# Reshaping an antibody interface with the ribonuclease P protein

The surface covered on the ribonuclease P protein component of *Coxiella burnetii* spanned helices, strands and loops, and mixed nonpolar patches with many arginines and lysines. The binder, an antibody Fv, met it with both chains. All structures and outcomes here were computed rather than measured, and real binding may differ. Residues are numbered sequentially along each chain.

Target: MEKGFSVGWRIRTTAEFRRIYAARQRIIGRYYLLYYRENEIKHSRLGVVASKRNVRKAVWRNRVRRVVKETFRIRKKDLPAFDIVVVAKASSVEADNKELYECINKLFTQLERQSKRSSSV

Starting design: VH: EVQLVESGGGVVQPGRSLRLSCAASGFTFSNYDMHWVRQAPGKGLEWVAVIWFDGSKKYYADSVKGRFTISRDNSKSTLYLQMNNLRAEDTAVYYCAREKLDLDDPESNDPGALDYWGQGTLVTVSS VL: QSVLTQPPSVSAAPGQKVTISCSGSSSDFVLQSISWYQQLPGTAPKLLIYDDLVRPSGIPDRFSGSKSGTSATLGITGLQTGDEADYYCGTLEQGSDAVVFGGGTKLTVL

Modelled complex:
Amino acid sequence: MEKGFSVGWRIRTTAEFRRIYAARQRIIGRYYLLYYRENEIKHSRLGVVASKRNVRKAVWRNRVRRVVKETFRIRKKDLPAFDIVVVAKASSVEADNKELYECINKLFTQLERQSKRSSSV
Amino acid sequence: EVQLVESGGGVVQPGRSLRLSCAASGFTFSNYDMHWVRQAPGKGLEWVAVIWFDGSKKYYADSVKGRFTISRDNSKSTLYLQMNNLRAEDTAVYYCAREKLDLDDPESNDPGALDYWGQGTLVTVSS
Amino acid sequence: QSVLTQPPSVSAAPGQKVTISCSGSSSDFVLQSISWYQQLPGTAPKLLIYDDLVRPSGIPDRFSGSKSGTSATLGITGLQTGDEADYYCGTLEQGSDAVVFGGGTKLTVL
């Protein structure tokens, strides 16, 4: 069973993005930066950022965003209840799709390990 | 235009205190983490301290822990470094620097990059 | 504690190309975003390159950055006498908010 990338799973507003960045919680990857913050809505949400300055061509921005969105769609039911922002690094333009998928999958796996809600010790 | 202007440097004796200020303009100061970086005469750059955009977290290099305190006043767009119990090895030009980490512009962010620097203020610790 | 290693000096003639290396001691180097700074004599450092390869606005395209394996590289083409300066690489320390700088490289333009 696969779920679409609907509005309820997206981070949309400037205020939502600001709140996540303010937590300063991040996981650094070769091609992506992942910011996160616990939420109260019992499931994960995603925002994906690929700037024109860092990722100069629109076709490149669409590709690096699509990799993240597809991976999130597949994994979202297993992810902890975090608001997540993924930022494409400038180096992402040098990667092929396999490298991008490996990178983002590693970051999501690391995010699953960061779940603070179950940490009782 | 982004500007950072340090002040408060001078000549002091060992064991004394000095307070540095950095006046910021041309950007929303309260959106950015701010750093102090120093450079001893003829030497390389040495990171000193960071303060988060809201002042809630502060981190220091081991060489200054317990002696230096970083602070900020967002209403005045000003960064501070209180330097107590100064030593000869603290002699340096002190720079304030802005981290490339804007709360309102996630597309411009590169954590750890220092995109604007002040001109520096010289601190000389000499008996 | 991470260490960033740079050669102490490099030199080349005007119009030529030079590269300056920066290698990390940490196994996390490949993940770190590398910045480069230019410090002209008697001035504050200025950001030249961030995120390994991106130029800030106003930096000429004869300055370039790259990263491969355990080494990052600043490239400067069409050398001018005004490029004579100290050059530093820098990065965010893994797992902290501390910044780490390389020891610096003095570029002499002959």
């Amino acid at each position: 069973m696969e779920k679409g990338f609907s509005v309820g799973w997206r981070i949309r507003t400037t205020a939502e993005f600001r709140r996540i960045y303010a937590a300063r919680q991040r996981i650094i990857g070769r091609y992506y930066l992942l910011y996160y913050r616990e939420n109260e809505i019992k499931h994960s949400r995603l925002g994906v950022v690929a700037s024109k300055r860092n990722v100069r061509k629109a076709v490149w921005r669409n590709r690096v965003r699509r990799v993240v969105k597809e991976t999130f769609r597949i994994r979202k039911k297993d992810l902890p209840a975090f608001d997540i922002v993924v930022v494409a690094k400038a180096s992402s333009v040098e990667a092929d799709n396999k490298e991008l998928y490996e990178c983002i999958n590693k970051l999501f796996t690391q995010l699953e390990r960061q779940s603070k809600r179950s940490s009782s010790v | 235009e982004v500007q950072l202007v340090e002040s408060g440097g001078g000549v002091v004796q060992p064991g004394r205190s000095l307070r540095l200020s950095c006046a910021a303009s041309g950007f929303t100061f309260s959106n950015y983490d701010m750093h102090w970086v120093r450079q001893a005469p003829g030497k390389g750059l040495e990171w000193v301290a960071v303060i988060w955009f809201d002042g809630s977290k502060k981190y220091y290099a081991d060489s200054v822990k317990g002696r230096f305190t970083i602070s900020r006043d967002n209403s005045k767009s000003t960064l501070y470094l209180q330097m107590n119990n100064l030593r000869a090895e603290d002699t340096a030009v002190y720079y304030c620097a802005r981290e490339k980490l804007d709360l309102d512009d996630p597309e411009s962010n590169d954590p750890g990059a220092l995109d604007y620097w002040g001109q520096g203020t010289l601190v000389t610790v000499s008996s | 504690q991470s260490v960033l290693t740079q050669p102490p000096s490099v030199s080349a003639a005007p119009g030529q190309k030079v590269t300056i290396s920066c290698s990390g001691s940490s196994s996390d180097f490949v993940l770190q975003s590398i910045s480069w700074y230019q410090q002209l004599p008697g001035t504050a450092p200025k950001l030249l390159i961030y995120d390994d390869l991106v130029r800030p606005s106003g930096i000429p395209d004869r300055f370039s950055g790259s990263k491969s394996g355990t080494s990052a590289t600043l490239g400067i083409t069409g050398l001018q006498t005004g490029d004579e300066a100290d050059y530093y690489c820098g990065t965010l320390e893994q797992g902290s908010d501390a910044v780490v700088f390389g020891g610096g490289t003095k570029l002499t333009v002959l």

## 1. Heavy-chain E107D

Heavy-chain Glu107, in CDR-H3, touched target Val49 and Ser51, with a backbone hydrogen bond to the latter. In the model, E107D appeared to leave the antibody worse at binding. Aspartate kept only the packing against Ser51, suggesting that equal charge could not make up for shorter reach.

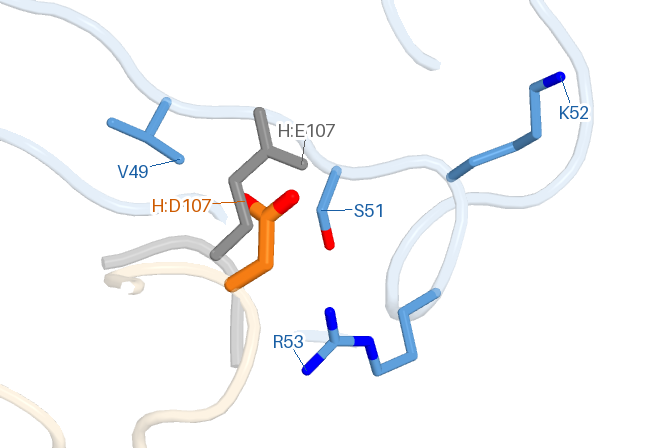
Heavy-chain E107D, with the old side chain gray, the new one orange, and target Val49, Ser51, Lys52 and Arg53 blue. Only one of the repeated predictions is pictured each time, with dashes for its possible hydrogen bonds; the text goes by what most predictions agree on, which may be fewer bonds.

## 2. Heavy-chain L103E

Heavy-chain Leu103, also in CDR-H3, rested on the target's helical Arg18, Tyr21 and Ala22. L103E was predicted to render the antibody far less potent at binding. The mutant could not be placed reliably, perhaps because this site disfavored a buried charge, even beside an arginine.

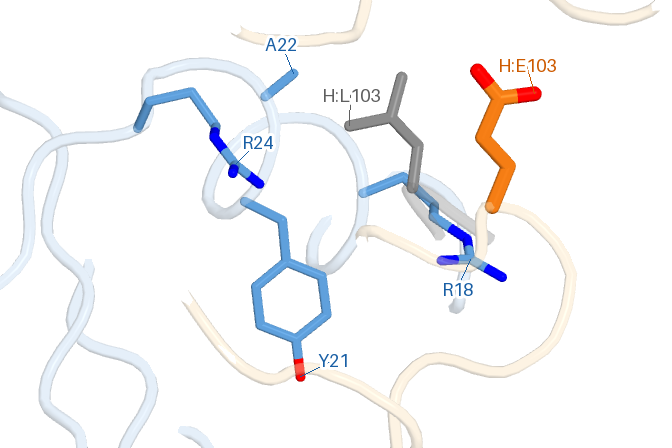
Heavy-chain L103E with target Arg18, Tyr21, Ala22 and Arg24.

## 3. Heavy-chain P106I

Heavy-chain Pro106 lay against target Tyr21 and Val49. The computed verdict on P106I was improved binding, and the replacement was kept. Isoleucine retained both contacts, reached target Phe17 and made a backbone hydrogen bond to Tyr21. Wider nonpolar coverage probably helped.

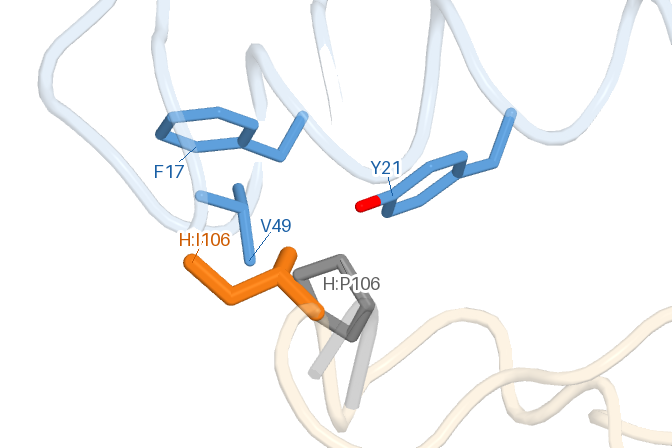
Heavy-chain P106I with target Phe17, Tyr21 and Val49.

## 4. Light-chain V30E

Light-chain Val30, in CDR-L1, touched Arg30 in a target loop. Placed in the best design so far, V30E seemed inconsequential for predicted binding and was not adopted. Glutamate made the same contact, with no evident benefit from the opposite charges.

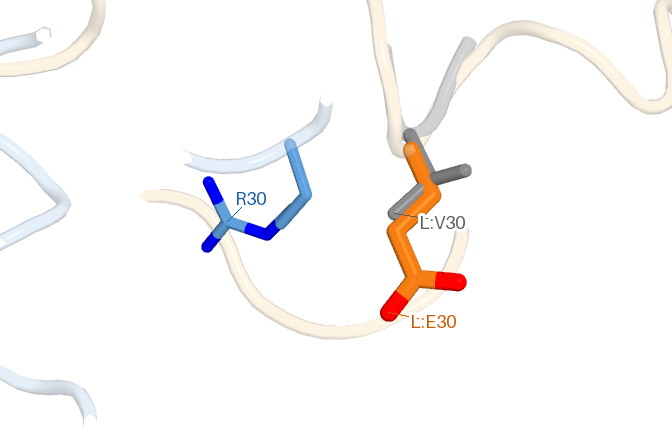
Light-chain V30E with target Arg30.

## 5. Heavy-chain L101F

Heavy-chain Leu101, in CDR-H3, contacted target Arg24. In terms of modelled binding, L101F improved on the best design so far and was carried forward. Phenylalanine added target Tyr21 and Tyr35, although heavy-chain Ile106 stopped packing against Tyr21. The larger ring probably suited these aromatic neighbors.

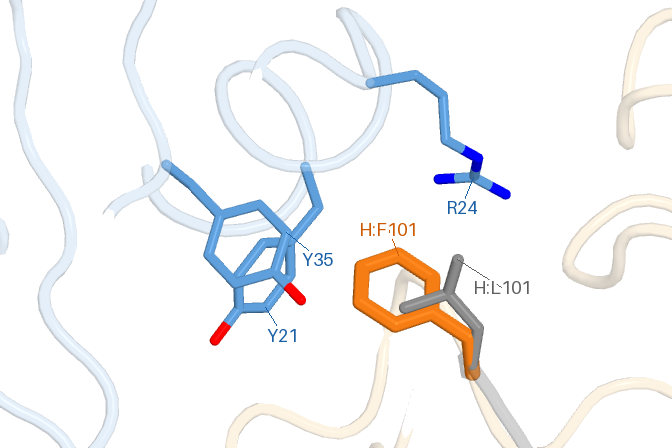
Heavy-chain L101F with target Tyr21, Arg24 and Tyr35.

## 6. Heavy-chain I106F

Heavy-chain Ile106 touched target Phe17 and Val49, and its backbone bonded to Tyr21. In the model, I106F left binding about the same, so isoleucine stayed. Phenylalanine covered target Thr14, Phe17, Tyr21 and Val49, and heavy-chain Glu107 regained its bond to target Ser51. Losing the Tyr21 hydrogen bond may have offset these gains.

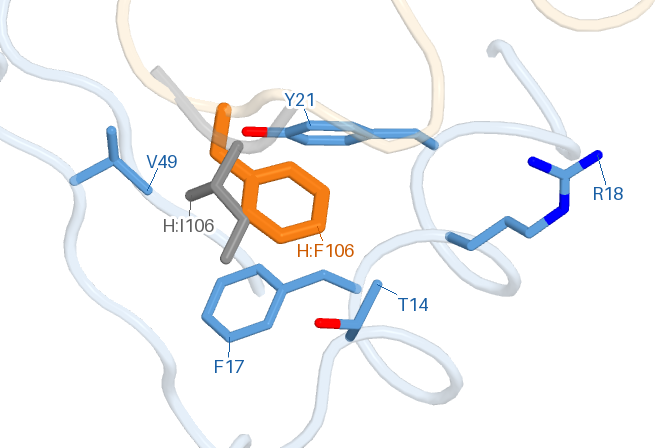
Heavy-chain I106F with target Thr14, Phe17, Arg18, Tyr21 and Val49.

## 7. Heavy-chain L103Q

Heavy-chain Leu103 still spanned target Arg18, Tyr21 and Ala22. L103Q was predicted to make binding weaker than in the best design so far. Glutamine touched only Arg18, which lost its hydrogen bond with heavy-chain Asn31. Even an uncharged polar group apparently fitted this patch poorly.

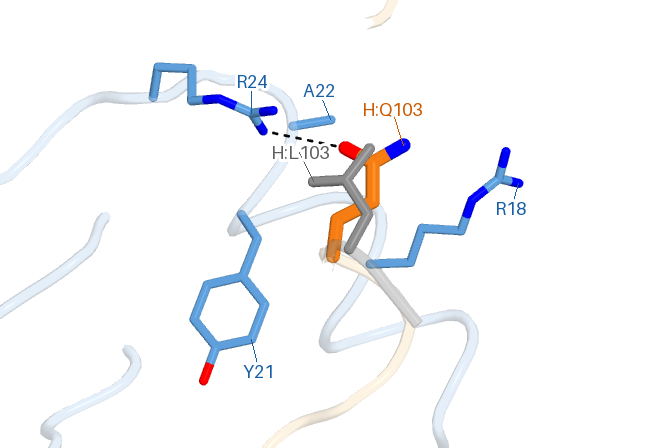
Heavy-chain L103Q with target Arg18, Tyr21, Ala22 and Arg24.

## 8. Light-chain V30E

Light-chain Val30, still against target Arg30, was replaced again, now with heavy-chain Phe101 present. The computed verdict on V30E was improved binding, and it was retained. Glutamate simply packed against Arg30. Charge attraction was plausible, but the contacts did not explain why the two attempts differed.

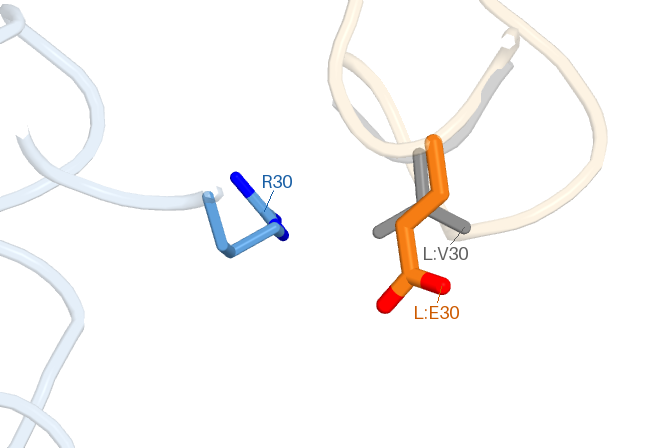
Light-chain V30E beside target Arg30.

## 9. Heavy-chain I106P

Heavy-chain Ile106 now touched target Thr14, Phe17 and Val49 and hydrogen-bonded to Tyr21. The reversion I106P seemed highly unfavorable to predicted binding. Proline, compact and lacking a backbone NH, only rested against Tyr21, so lost coverage was a likely cause. Target Arg53 also lost a hydrogen bond with light-chain Arg55 and came near the like-charged heavy-chain Lys100.

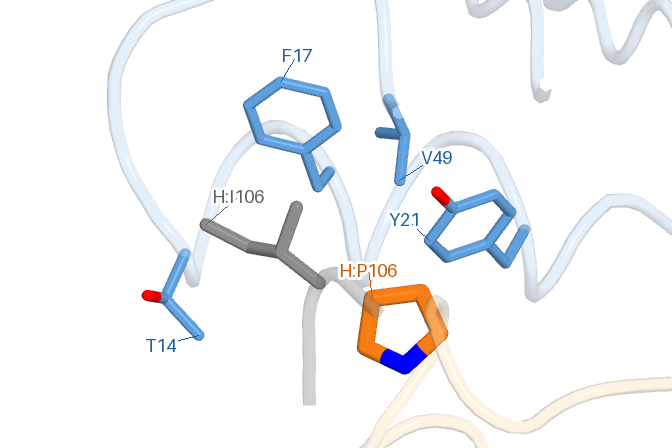
Heavy-chain I106P with target Thr14, Phe17, Tyr21 and Val49.

## 10. Light-chain L92F

Light-chain Leu92, in CDR-L3, only grazed target Arg26. For modelled binding, L92F was a step backward from the best design so far. Phenylalanine found no lasting partner on the target, while light-chain Gln94 gained contact with target Ile28. These small shifts left the decline unexplained.

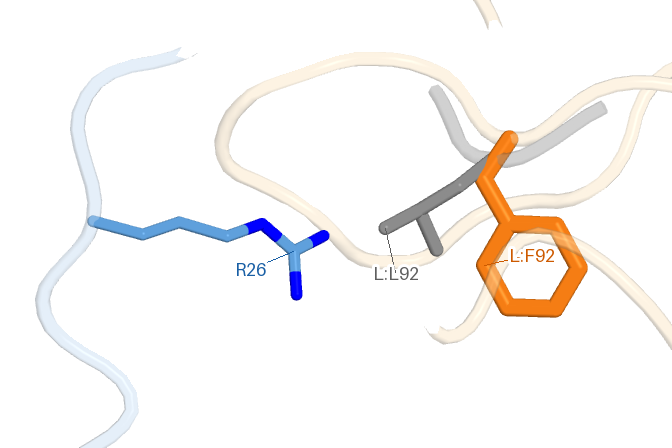
Light-chain L92F with target Arg26.

## 11. Light-chain V54Y

Light-chain Val54, in CDR-L2, sat against the target's loop residues Arg53 and Asn54. In the model, V54Y appeared to leave the antibody far worse at binding. No dependable arrangement of the complex emerged, possibly because tyrosine was too bulky for the space.

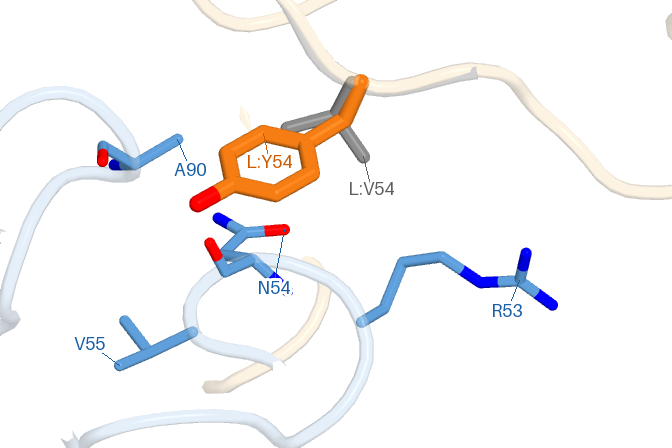
Light-chain V54Y, laid onto the earlier design's pose, with target Arg53, Asn54, Val55 and Ala90.

## 12. Heavy-chain L103R

Arginine replaced heavy-chain Leu103, which adjoined target Arg18, Tyr21 and Ala22. L103R was predicted to render the antibody a much weaker binder. Its placement was uncertain, but a long cationic side chain could have disrupted nonpolar packing and repelled Arg18.

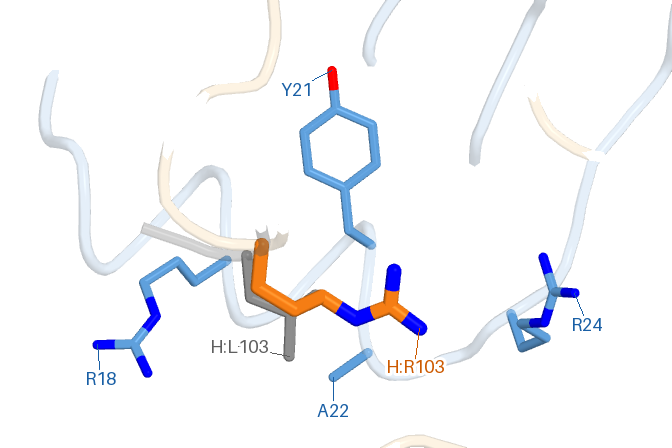
Heavy-chain L103R with target Arg18, Tyr21, Ala22 and Arg24.

## 13. Heavy-chain N109S

Heavy-chain Asn109, in CDR-H3, hydrogen-bonded to target Tyr21 and touched Val87. The computed verdict on N109S was worsened binding. Serine merely brushed target Asn54 and was probably too small to fill the site. Neighboring contacts rearranged, with heavy-chain Ile106 losing its hydrogen bond to Tyr21 and light-chain Asp51 its bond to Asn54.

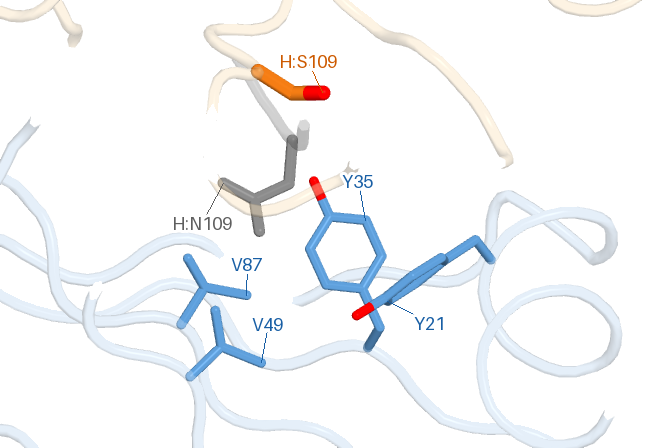
Heavy-chain N109S with target Tyr21, Tyr35, Val49 and Val87.

## 14. Heavy-chain L103F

Phenylalanine replaced heavy-chain Leu103, the partner of target Arg18, Tyr21 and Ala22. In the best design so far, L103F seemed strongly unfavorable to predicted binding. The mutant had no well-defined binding geometry. Since phenylalanine is also nonpolar, size and shape presumably mattered as well as polarity.

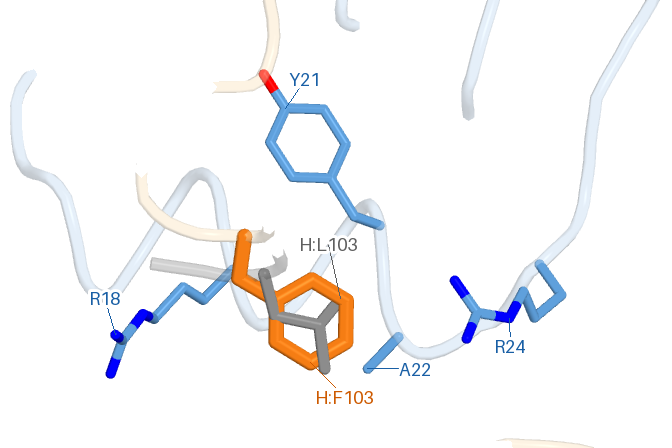
Heavy-chain L103F with target Arg18, Tyr21, Ala22 and Arg24.

## 15. Light-chain L31R

Light-chain Leu31, in CDR-L1, lay on target Gly29 and Arg30, with a backbone hydrogen bond to Lys89. For modelled binding, L31R was neither a gain nor a loss, and leucine stayed. Arginine shifted to target Ile28 and Gly29 but preserved the backbone bond, which may explain the tolerance.

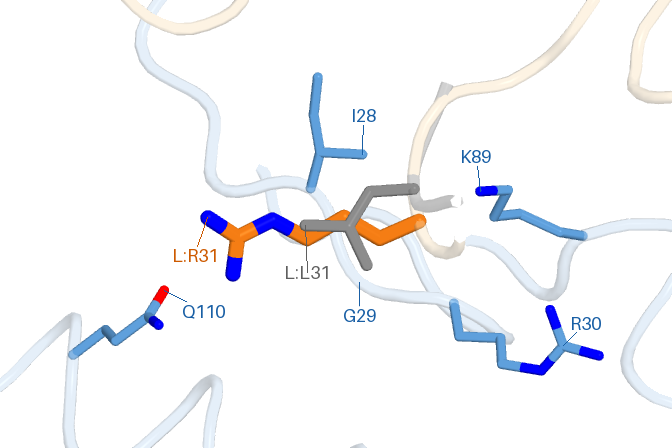
Light-chain L31R with target Ile28, Gly29, Arg30, Lys89 and Gln110.

## 16. Heavy-chain N109V

Heavy-chain Asn109 still bonded to target Tyr21 and touched Val87. In the model, N109V appeared to leave the antibody better at binding, and it was kept. Valine nestled among target Tyr21, Tyr35 and Val87. This nonpolar fit apparently outweighed the loss of asparagine's hydrogen bond, of light-chain Asp51's bond to target Asn54, and of heavy-chain Pro111's contact with target Arg26.

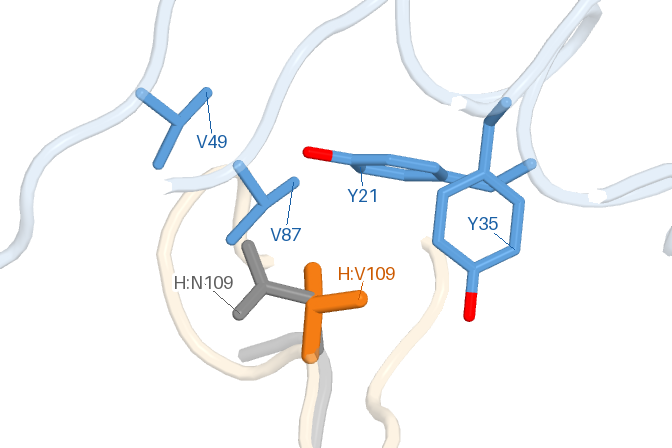
Heavy-chain N109V with target Tyr21, Tyr35, Val49 and Val87.

## What the predictions favored

The best design overall combined heavy-chain L101F/P106I/N109V with light-chain V30E. Its interface was modelled with confidence, and it was predicted to bind far better than the starting design.

Final design: VH: EVQLVESGGGVVQPGRSLRLSCAASGFTFSNYDMHWVRQAPGKGLEWVAVIWFDGSKKYYADSVKGRFTISRDNSKSTLYLQMNNLRAEDTAVYYCAREKFDLDDIESVDPGALDYWGQGTLVTVSS VL: QSVLTQPPSVSAAPGQKVTISCSGSSSDFELQSISWYQQLPGTAPKLLIYDDLVRPSGIPDRFSGSKSGTSATLGITGLQTGDEADYYCGTLEQGSDAVVFGGGTKLTVL

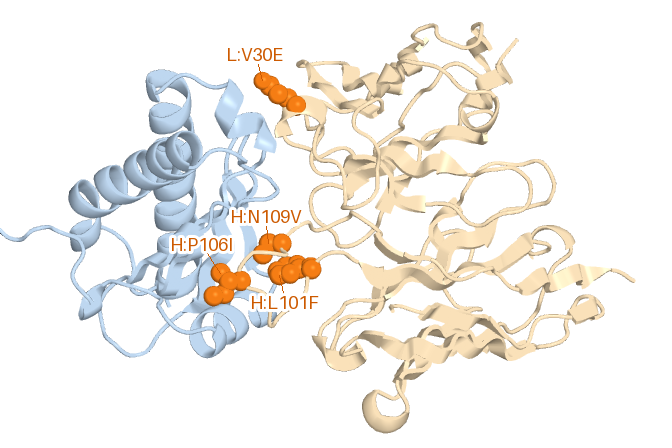
The final complex, with the target pale blue, the binder pale orange and the replaced side chains as orange spheres.

The predictions favored a nonpolar CDR-H3 fitted around target Tyr21. On the heavy chain, this meant phenylalanine at 101, leucine at 103, valine at 109, and isoleucine or phenylalanine at 106 to reach target Phe17.

Around this core, acidic side chains met the target's arginines. In the final model, heavy-chain Asp33 and Asp104 formed salt bridges with Arg24 and Arg18, and light-chain Glu30 and Asp97 with Arg30 and Arg26, although only position 30 was varied. Heavy-chain 107 favored glutamate over aspartate, while light-chain 31 accepted leucine or arginine.

The predictions argued against charged, polar or aromatic replacements at heavy-chain 103, proline at 106 and serine at 109, and against aromatic bulk at light-chain 54 and 92.